Target: TATA-box binding protein (TBP) from Halobacteria.

Target sequence: MKIVSIMGSGSLGKEVDLETLVEELRDEVGESLEANFQSPGIVTVKFGDNSPAFSIYRTGSFQIRGALGHDGLNDAVDQLLEILSNIDFETGEVEFEEKTAVFMHDVHQGLELEILAVHLGLEYTEYEPEQFPGLVYRPPKHEATLLIFSSGKVLVVGTAKQEVARSVLKSLLDALEDSF

Starting minibinder sequence: DEEQEFAQLISSVMFAMPEHAKRKSKKLKKAWKRLLKALAKFMNSDLDEDAMDDLQDALKKFMKAFAKQQ

Computed backbone of the complex, before any changes:
């Protein structure tokens, strides 16, 4: 099981003039900056081709999406704060936490999703291949969700905690052992 | 690189899922279904580049349709 994407959110501790911020970021980062206003109160920036996406709100809230694992997310936070320091942007009380992630696992075998849905429990699964050719499994006791594909690839979504993702994945792997 | 492109793509698809309950139009529901089918095709194709391009196109169309609802 490998983390393939992680998202976090936080606060810069003060309100932000987004147009001024983007101008100052462009002066500091140069042509590598990509900036797109989703609304007057939300801008999404990237600091290069391999950058995570940083969404910054007028309120000072921000989100980081598409980081490569926990270390990549921490590096992204550090990069944001360093760039803000370089343009003399004074923050208030900065807060940041990991919110959710996407984990991937490959069982390296084809899966019969109708049969698997029965084994996992029809009350915990959704399999409507005309709408979505994957099996959706929401195991009891966890708020994480499995997306299971006939190729044997599996996504675990809805948690950033590796122990939760591992526990949810174990319920699938146990069901696969029982089916053989 | 391809890992970062995959991370951005998957993040965008997965974080759009909670908005499913807020959909108001047939066009947005259809765009969502096509996005989910493109995701499954990509995951079933051993992460094939052509299927990844199709998923990116489906995501772009979904986001465009979603923006028009705002």
């Amino acid at each position: 099981m490998k983390i393939v994407s992680i998202m976090g959110s936080g606060s810069l501790g003060k309100e932000v003039d987004l147009e001024t911020l983007v101008e100052e970021l462009r002066d500091e980062v140069g042509e590598s900056l990509e900036a797109n206003f989703q609304s007057p109160g939300i801008v999404t920036v990237k600091f290069g081709d391999n950058s995570p996406a940083f969404s910054i709100y007028r309120t000072g809230s921000f989100q980081i999406r598409g980081a490569l694992g926990h270390d990549g997310l921490n590096d992204a936070v550090d990069q944001l704060l360093e760039i803000l320091s370089n343009i003399d942007f004074e923050t208030g009380e900065v807060e940041f936490e990991e919110k959710t992630a996407v984990f991937m696992h490959d069982v390296h075998q084809g899966l019969e999703l109708e049969i698997l849905a029965v084994h996992l429990g029809l009350e915990y699964t959704e399999y409507e291949p005309e709408q979505f050719p994957g099996l959706v499994y929401r195991p009891p006791k966890h708020e994480a969700t499995l997306l299971i594909f006939s190729s044997g690839k599996v996504l675990v979504v809805g948690t950033a905690k590796q122990e939760v993702a591992r526990s949810v994945l174990k319920s699938l792997l146990d069901a696969l052992e029982d089916s053989f | 690189d391809e890992e970062q492109e995959f991370a951005q793509l998957i993040s965008s698809v997965m974080f759009a899922m909670p908005e499913h309950a807020k959909r108001k139009s047939k066009k947005l529901k259809k765009a969502w279904k096509r996005l989910l089918k493109a995701l499954a095709k990509f995951m079933n194709s051993d992460l094939d580049e052509d299927a990844m391009d199709d998923l990116q196109d489906a995501l772009k169309k979904f986001m465009k349709a979603f923006a028009k609802q705002q």

All structures and effects on binding described here come from computational prediction, not from experiment.

## Variant 1: Q4M and Q8F

Swapping Q4M and Q8F in the binder's first helix has a neutral predicted effect. Met4 keeps the contact with target Asn50 and also reaches Ser51, Pro52 and Leu68. Phe8 rests against target Ala53 but cannot make Gln8's hydrogen bond to the Ser51 backbone. The added packing may simply offset the lost bond. The starting design remains the parent sequence.

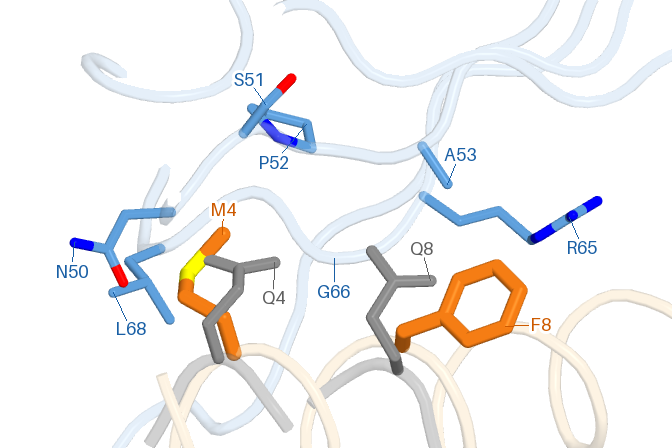
Q4M and Q8F near target Asn50, Ser51, Pro52, Ala53 and Leu68, with old side chains gray, new ones orange and target residues blue. Each close-up shows one of several predicted models, with close polar atoms joined by dashes; the text follows the consensus of the predictions, so the two can differ.

## Variant 2: A7Q and F15K

A7Q with F15K is predicted to weaken binding greatly, and the binder cannot be placed reliably. In the parent sequence, Ala7 lies close to target Val4, Ser5, Gly66 and Leu68, while Phe15 sits against Met7, Arg65 and Thr100. Glutamine may crowd the first site, and lysine would bring a positive charge near Arg65. Either could be responsible.

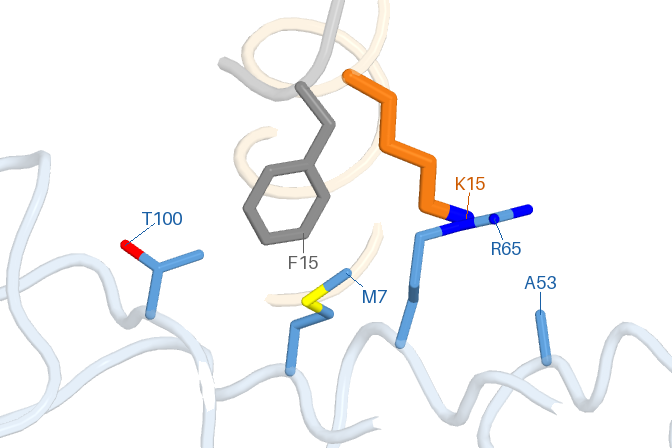
F15K, laid onto the parent sequence's pose, near target Met7, Arg65 and Thr100.

## Variant 3: E3N and L36I

Predicted binding is essentially unchanged by E3N and L36I. Asn3 gives up the salt bridge to target Lys2, which suggests that this charge pair is dispensable. In the second helix, Ile36 meets target Phe132 as leucine did, though binder Lys37 loses contact with Gln131. Neither swap is kept.

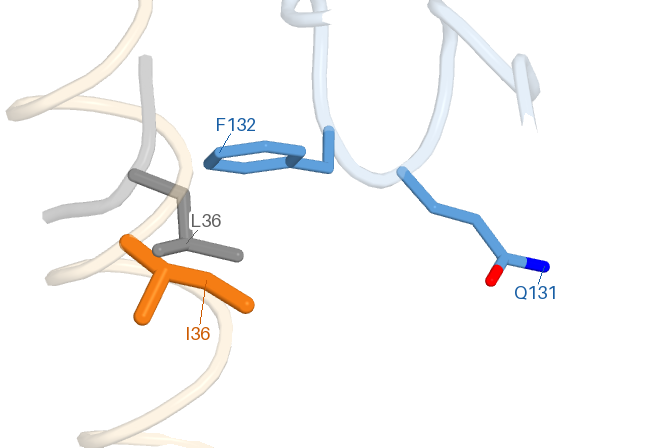
L36I beside target Gln131 and Phe132.

## Variant 4: F15Y and L47Y

For F15Y with L47Y, the predicted effect is neutral. Tyr15 stays against target Arg65 and trades Met7 and Thr100 for Gln63. Tyr47, in the loop after the second helix, leaves target Lys153 and only grazes Met104. Binder Asp46 loses its salt bridge to Lys153, while the backbone of binder Ser45 gains a hydrogen bond to it. These exchanges seem to cancel, and the parent sequence stands.

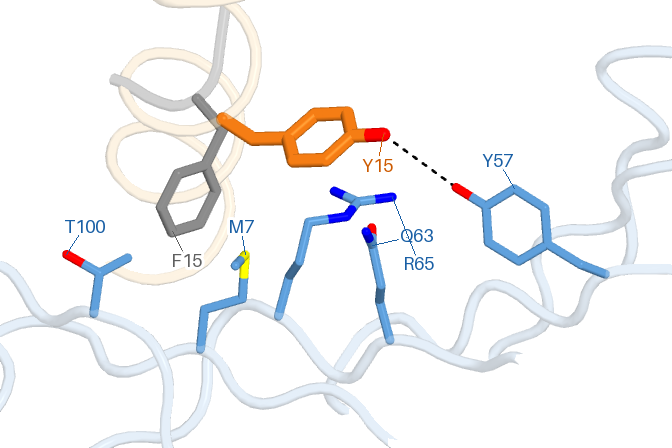
F15Y among target Met7, Gln63, Arg65 and Thr100.

## Variant 5: E3Y and L36I

The pair E3Y and L36I is predicted to weaken binding, and no dependable pose emerges. This variant differs from variant 3 only at binder position 3, which points to the tyrosine. Asparagine also gave up the salt bridge to target Lys2, so the bulky ring is a likelier cause than the missing charge.

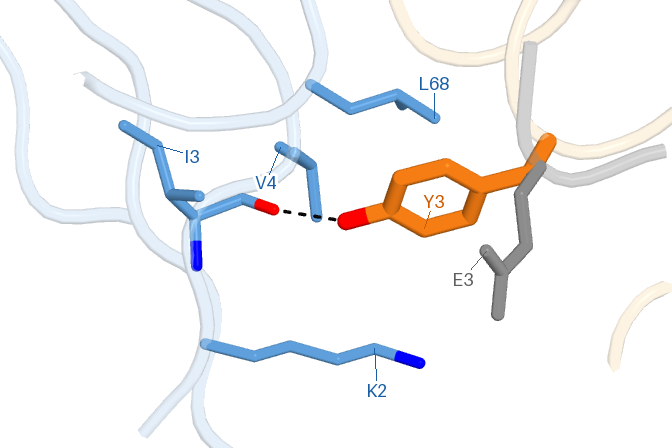
E3Y near target Lys2, Val4 and Leu68.

## Variant 6: L36K and N44Y

With L36K and N44Y, the predicted effect is strongly negative, and the binder's position becomes uncertain. Lysine puts a charge where Leu36 covered the ring of target Phe132. Tyrosine replaces a compact amide that lay against target Phe149 and hydrogen bonded to the side chain and backbone of Ser150. Both swaps plausibly disrupt the second helix's fit.

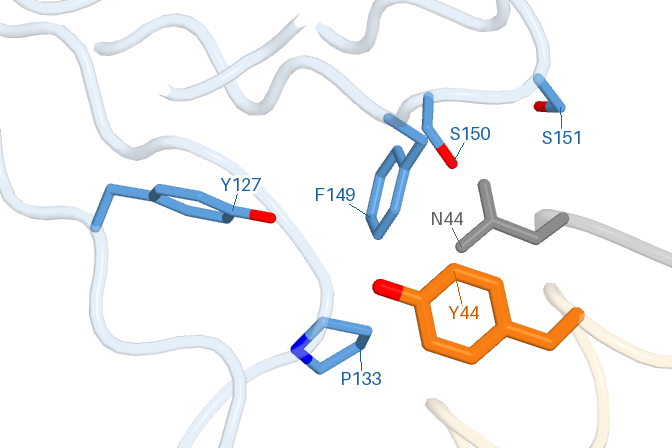
N44Y near target Phe149, Ser150 and Ser151.

## Variant 7: M14Y and K37H

Together, M14Y and K37H are predicted to strengthen binding greatly. Met14 touched Val102, Leu147 and Val157 on the target's strands, whereas Tyr14 lies against Thr100 and Val157. His37 retains the hydrogen bond to the target Glu130 backbone and shifts its packing from Gln131 to Pro133.

Elsewhere, binder Asn44 gains a hydrogen bond to target Ser151 and binder Ala7 settles against Ser5, while Phe15 lets go of target Thr100 and Ala40 of target Phe132. The new rings may seat both helices better, though their shares cannot be separated. This variant becomes the parent sequence.

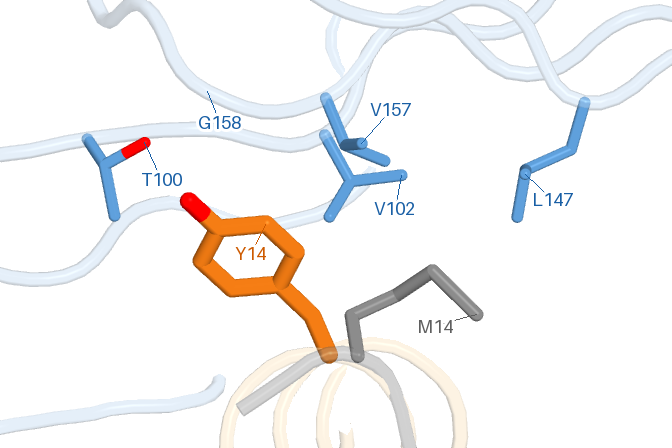
M14Y over target Thr100, Val102, Leu147 and Val157.

## Variant 8: A40Q and M43Q

A40Q plus M43Q has a large negative predicted effect, leaving no trustworthy model of the complex. Binder Ala40 fits against target Pro133 and Phe149, and Met43 lies among target Phe149, Lys153 and Leu155. This mostly nonpolar patch probably lacks room for glutamine at 40, hydrogen bond partners for it at 43, or both.

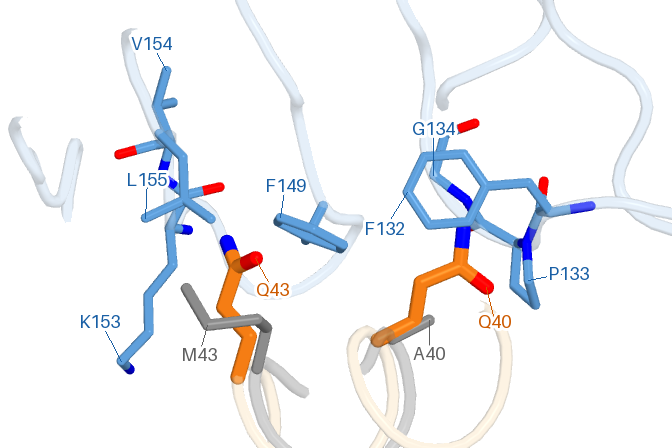
A40Q and M43Q, laid onto the parent sequence's pose, near target Pro133, Phe149, Lys153 and Leu155.

## Variant 9: E3H and L36T

The predicted effect of E3H with L36T is negative. His3 loses the salt bridge to target Lys2 and barely reaches Leu68, which Glu3 contacts in the parent sequence. Thr36 still touches target Phe132 and adds a hydrogen bond to the Gln131 backbone, but binder His37 loses its bond to Glu130. A small polar residue may cover Phe132 less well, although the histidine at 3 could also contribute.

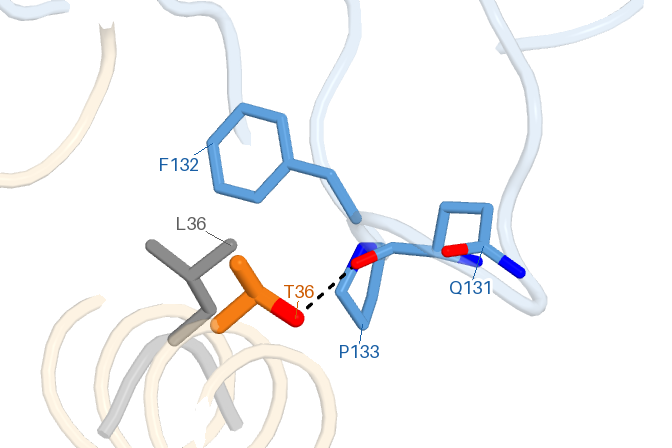
L36T beside target Gln131, Phe132 and Pro133.

## Variant 10: K33S and L47Y

Introducing K33S and L47Y is predicted to weaken binding. Position 33 is peripheral, with either residue only brushing the target near Gln131. Leu47 rested on target Met104 and Lys153, but Tyr47 keeps just a faint contact with Met104, and binder Tyr14 slips off target Thr100. Lost packing may explain the result, yet L47Y was tolerated in variant 4, so the cause is unsettled.

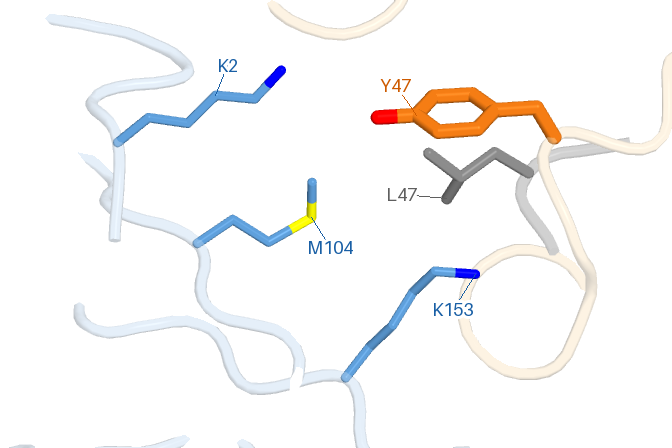
L47Y near target Met104 and Lys153.

## Variant 11: D1S and Q8L

D1S and Q8L have a positive predicted effect. Asp1 hardly reached target Asn50, while Ser1 hydrogen bonds to it through its own backbone. Gln8 touched target Pro52 and bonded to the backbones of Ser51 and Arg65. Leu8 instead nestles among target Lys46, Ala53, Arg65 and Gly66, where the long nonpolar stems of lysine and arginine can suit an aliphatic neighbor. Either swap may help, and both enter the parent sequence.

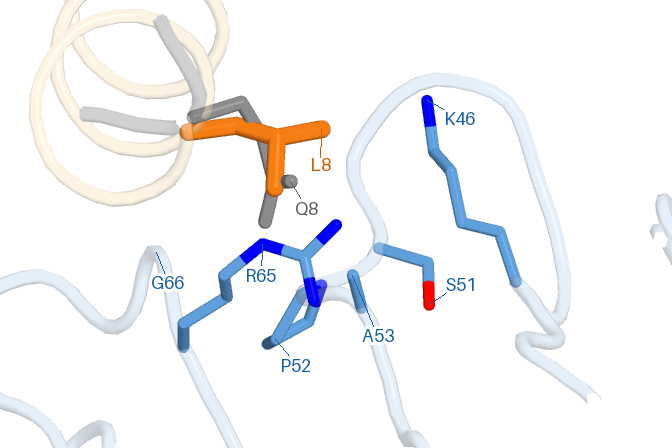
Q8L among target Lys46, Ala53, Arg65 and Gly66.

## Variant 12: L39Y and Q70V

Combining L39Y with Q70V is predicted to weaken binding sharply, and the complex is no longer modelled with confidence. Binder Leu39 sits against target Phe132 and Phe149, where tyrosine may be too large. Terminal Gln70 only skims target Gln38 and Ser39, making position 39 the stronger suspect, though it is not tested alone.

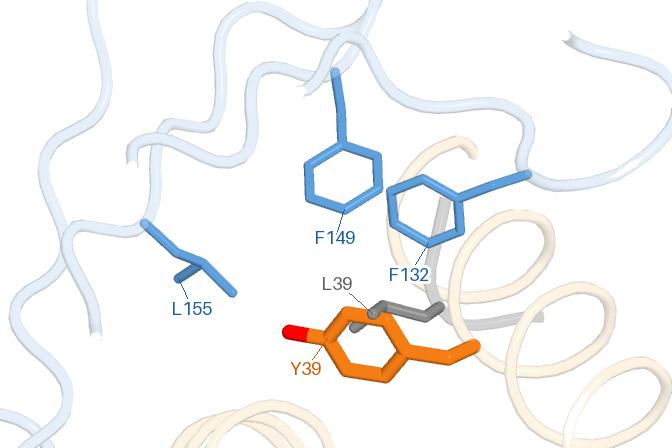
L39Y near target Phe132, Phe149 and Leu155.

## Variant 13: Q4K and L8Q

For Q4K with the reversal L8Q, the predicted effect is negative. Lys4 touches target Asn50 and Leu68 just as glutamine did. Gln8 retains Gly66 and picks up Pro52, but leaves target Lys46, Ala53 and Arg65. Binder Ser12 also loses a hydrogen bond to Arg65, and Ser11 and Tyr14 lose contact with target Met7. This supports a role for Leu8 in seating the first helix, without ruling out a cost from the lysine.

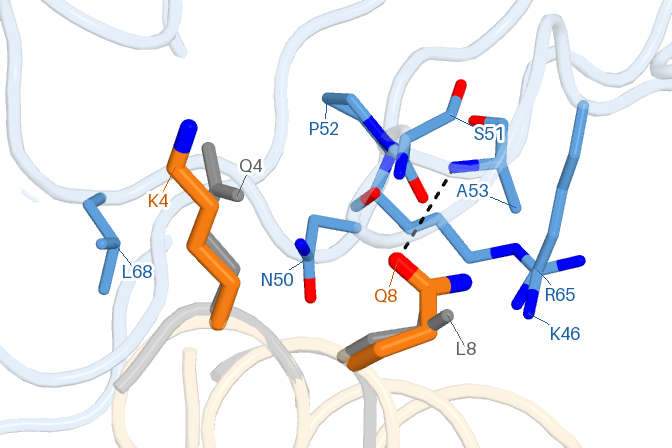
L8Q and Q4K near target Lys46, Asn50, Pro52, Ala53, Arg65 and Leu68.

## Variant 14: Q4E and A40K

Q4E and A40K are predicted to weaken binding severely, with no reliable placement of the binder. Glu4 adds a negative charge where glutamine met target Asn50 and Leu68, near Asp49. Lys40 puts a long, charged side chain where alanine fitted against target Pro133 and Phe149. Crowding there seems likely, though both swaps could matter.

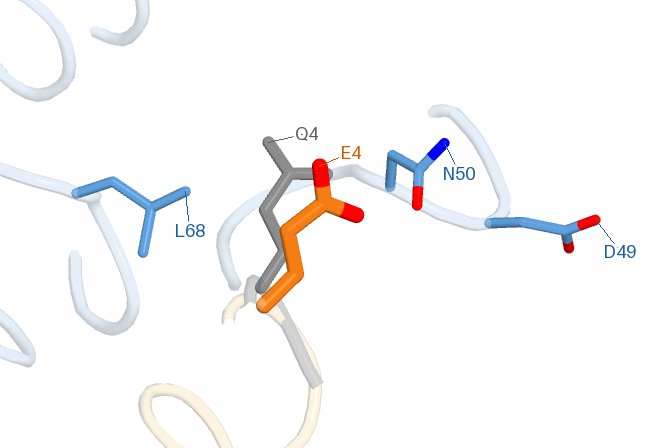
Q4E, laid onto the parent sequence's pose, near target Asp49, Asn50 and Leu68.

## Variant 15: A40K and M43F

A strongly negative predicted effect follows from A40K with M43F, and the pose is unresolved. Phenylalanine is nonpolar but may be too rigid to follow methionine among target Phe149, Lys153 and Leu155. Every variant that enlarges binder Ala40 fares very poorly, which suggests a tight space, although each carries another swap.

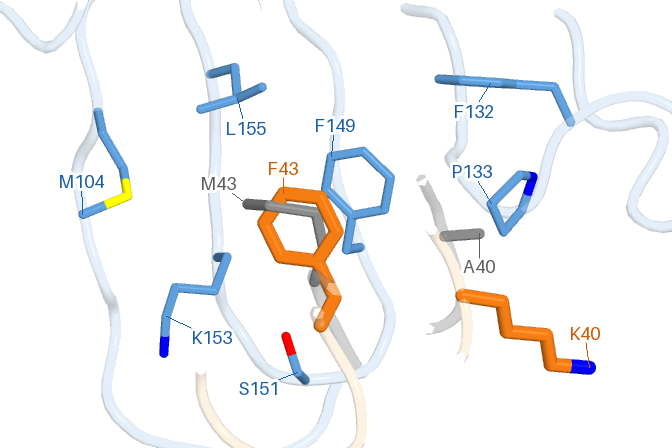
A40K and M43F near target Pro133, Phe149, Lys153 and Leu155.

## Variant 16: W32Y and L36M

The swaps W32Y and L36M are predicted to strengthen binding. Neither residue at position 32 makes lasting contact with the target, and Met36 lies against target Phe132 as leucine did. Binder Ser11 loses its contact with target Arg65. These contacts do not explain the gain. Flexible methionine may fit the ring better, or Tyr32 may act through the binder's fold. Both swaps are kept.

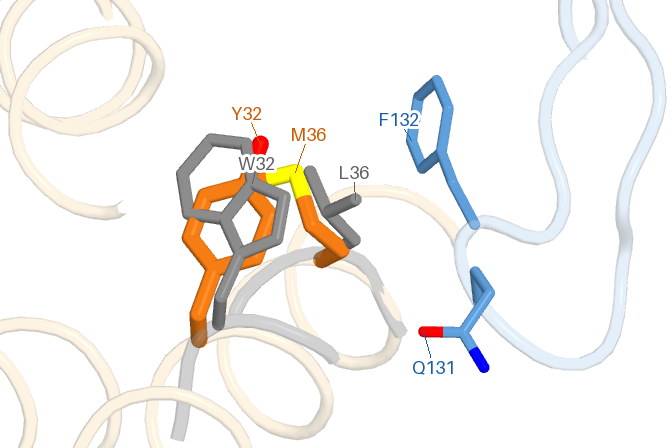
W32Y and L36M, with target Gln131 and Phe132.

## The resulting design

Variant 16 is the best design overall, carrying D1S, Q8L, M14Y, W32Y, L36M and K37H. It is predicted to bind far more strongly than the starting design, with a confidently modelled interface.

Final sequence: SEEQEFALLISSVYFAMPEHAKRKSKKLKKAYKRLMHALAKFMNSDLDEDAMDDLQDALKKFMKAFAKQQ

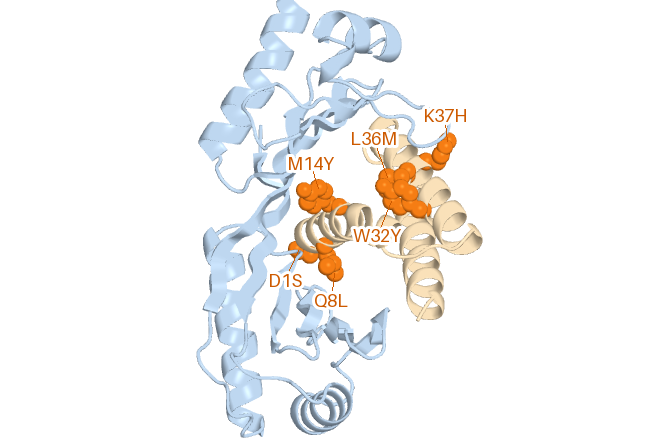
The final complex, with the target pale blue, the binder pale orange and side chains that differ from the start as orange spheres.

## What the predictions favor

Along the first helix, the predictions favor nonpolar and aromatic side chains against the target's strands. Binder Phe6 and Ile10 cover target Val4, Val102 and Met104, and Tyr14 lies on Met7, Val102 and Val157. Leucine suits position 8, between target Lys46, Ala53, Arg65 and Gly66. An aromatic residue at 15 rests on target Arg65, and position 7 is probably best kept small.

The second helix covers target Phe132, Pro133, Phe149 and Leu155. Here the favored pattern is an aliphatic residue at 36, methionine in the best design, followed by Leu39, a small Ala40 and a flexible Met43. Polar contacts border this patch: binder His37 bonds to the target Glu130 backbone, Asn44 to Ser150 and Ser151, and Asp46 to Lys153, with Leu47 packed alongside.

The predictions argue against tyrosine at 3, lysine at 15, polar or charged residues at 36 and 43, larger side chains at 40, and bulky rings at 39, 43 or 44. Because all swaps come in pairs, most of these warnings remain inferences about the individual position.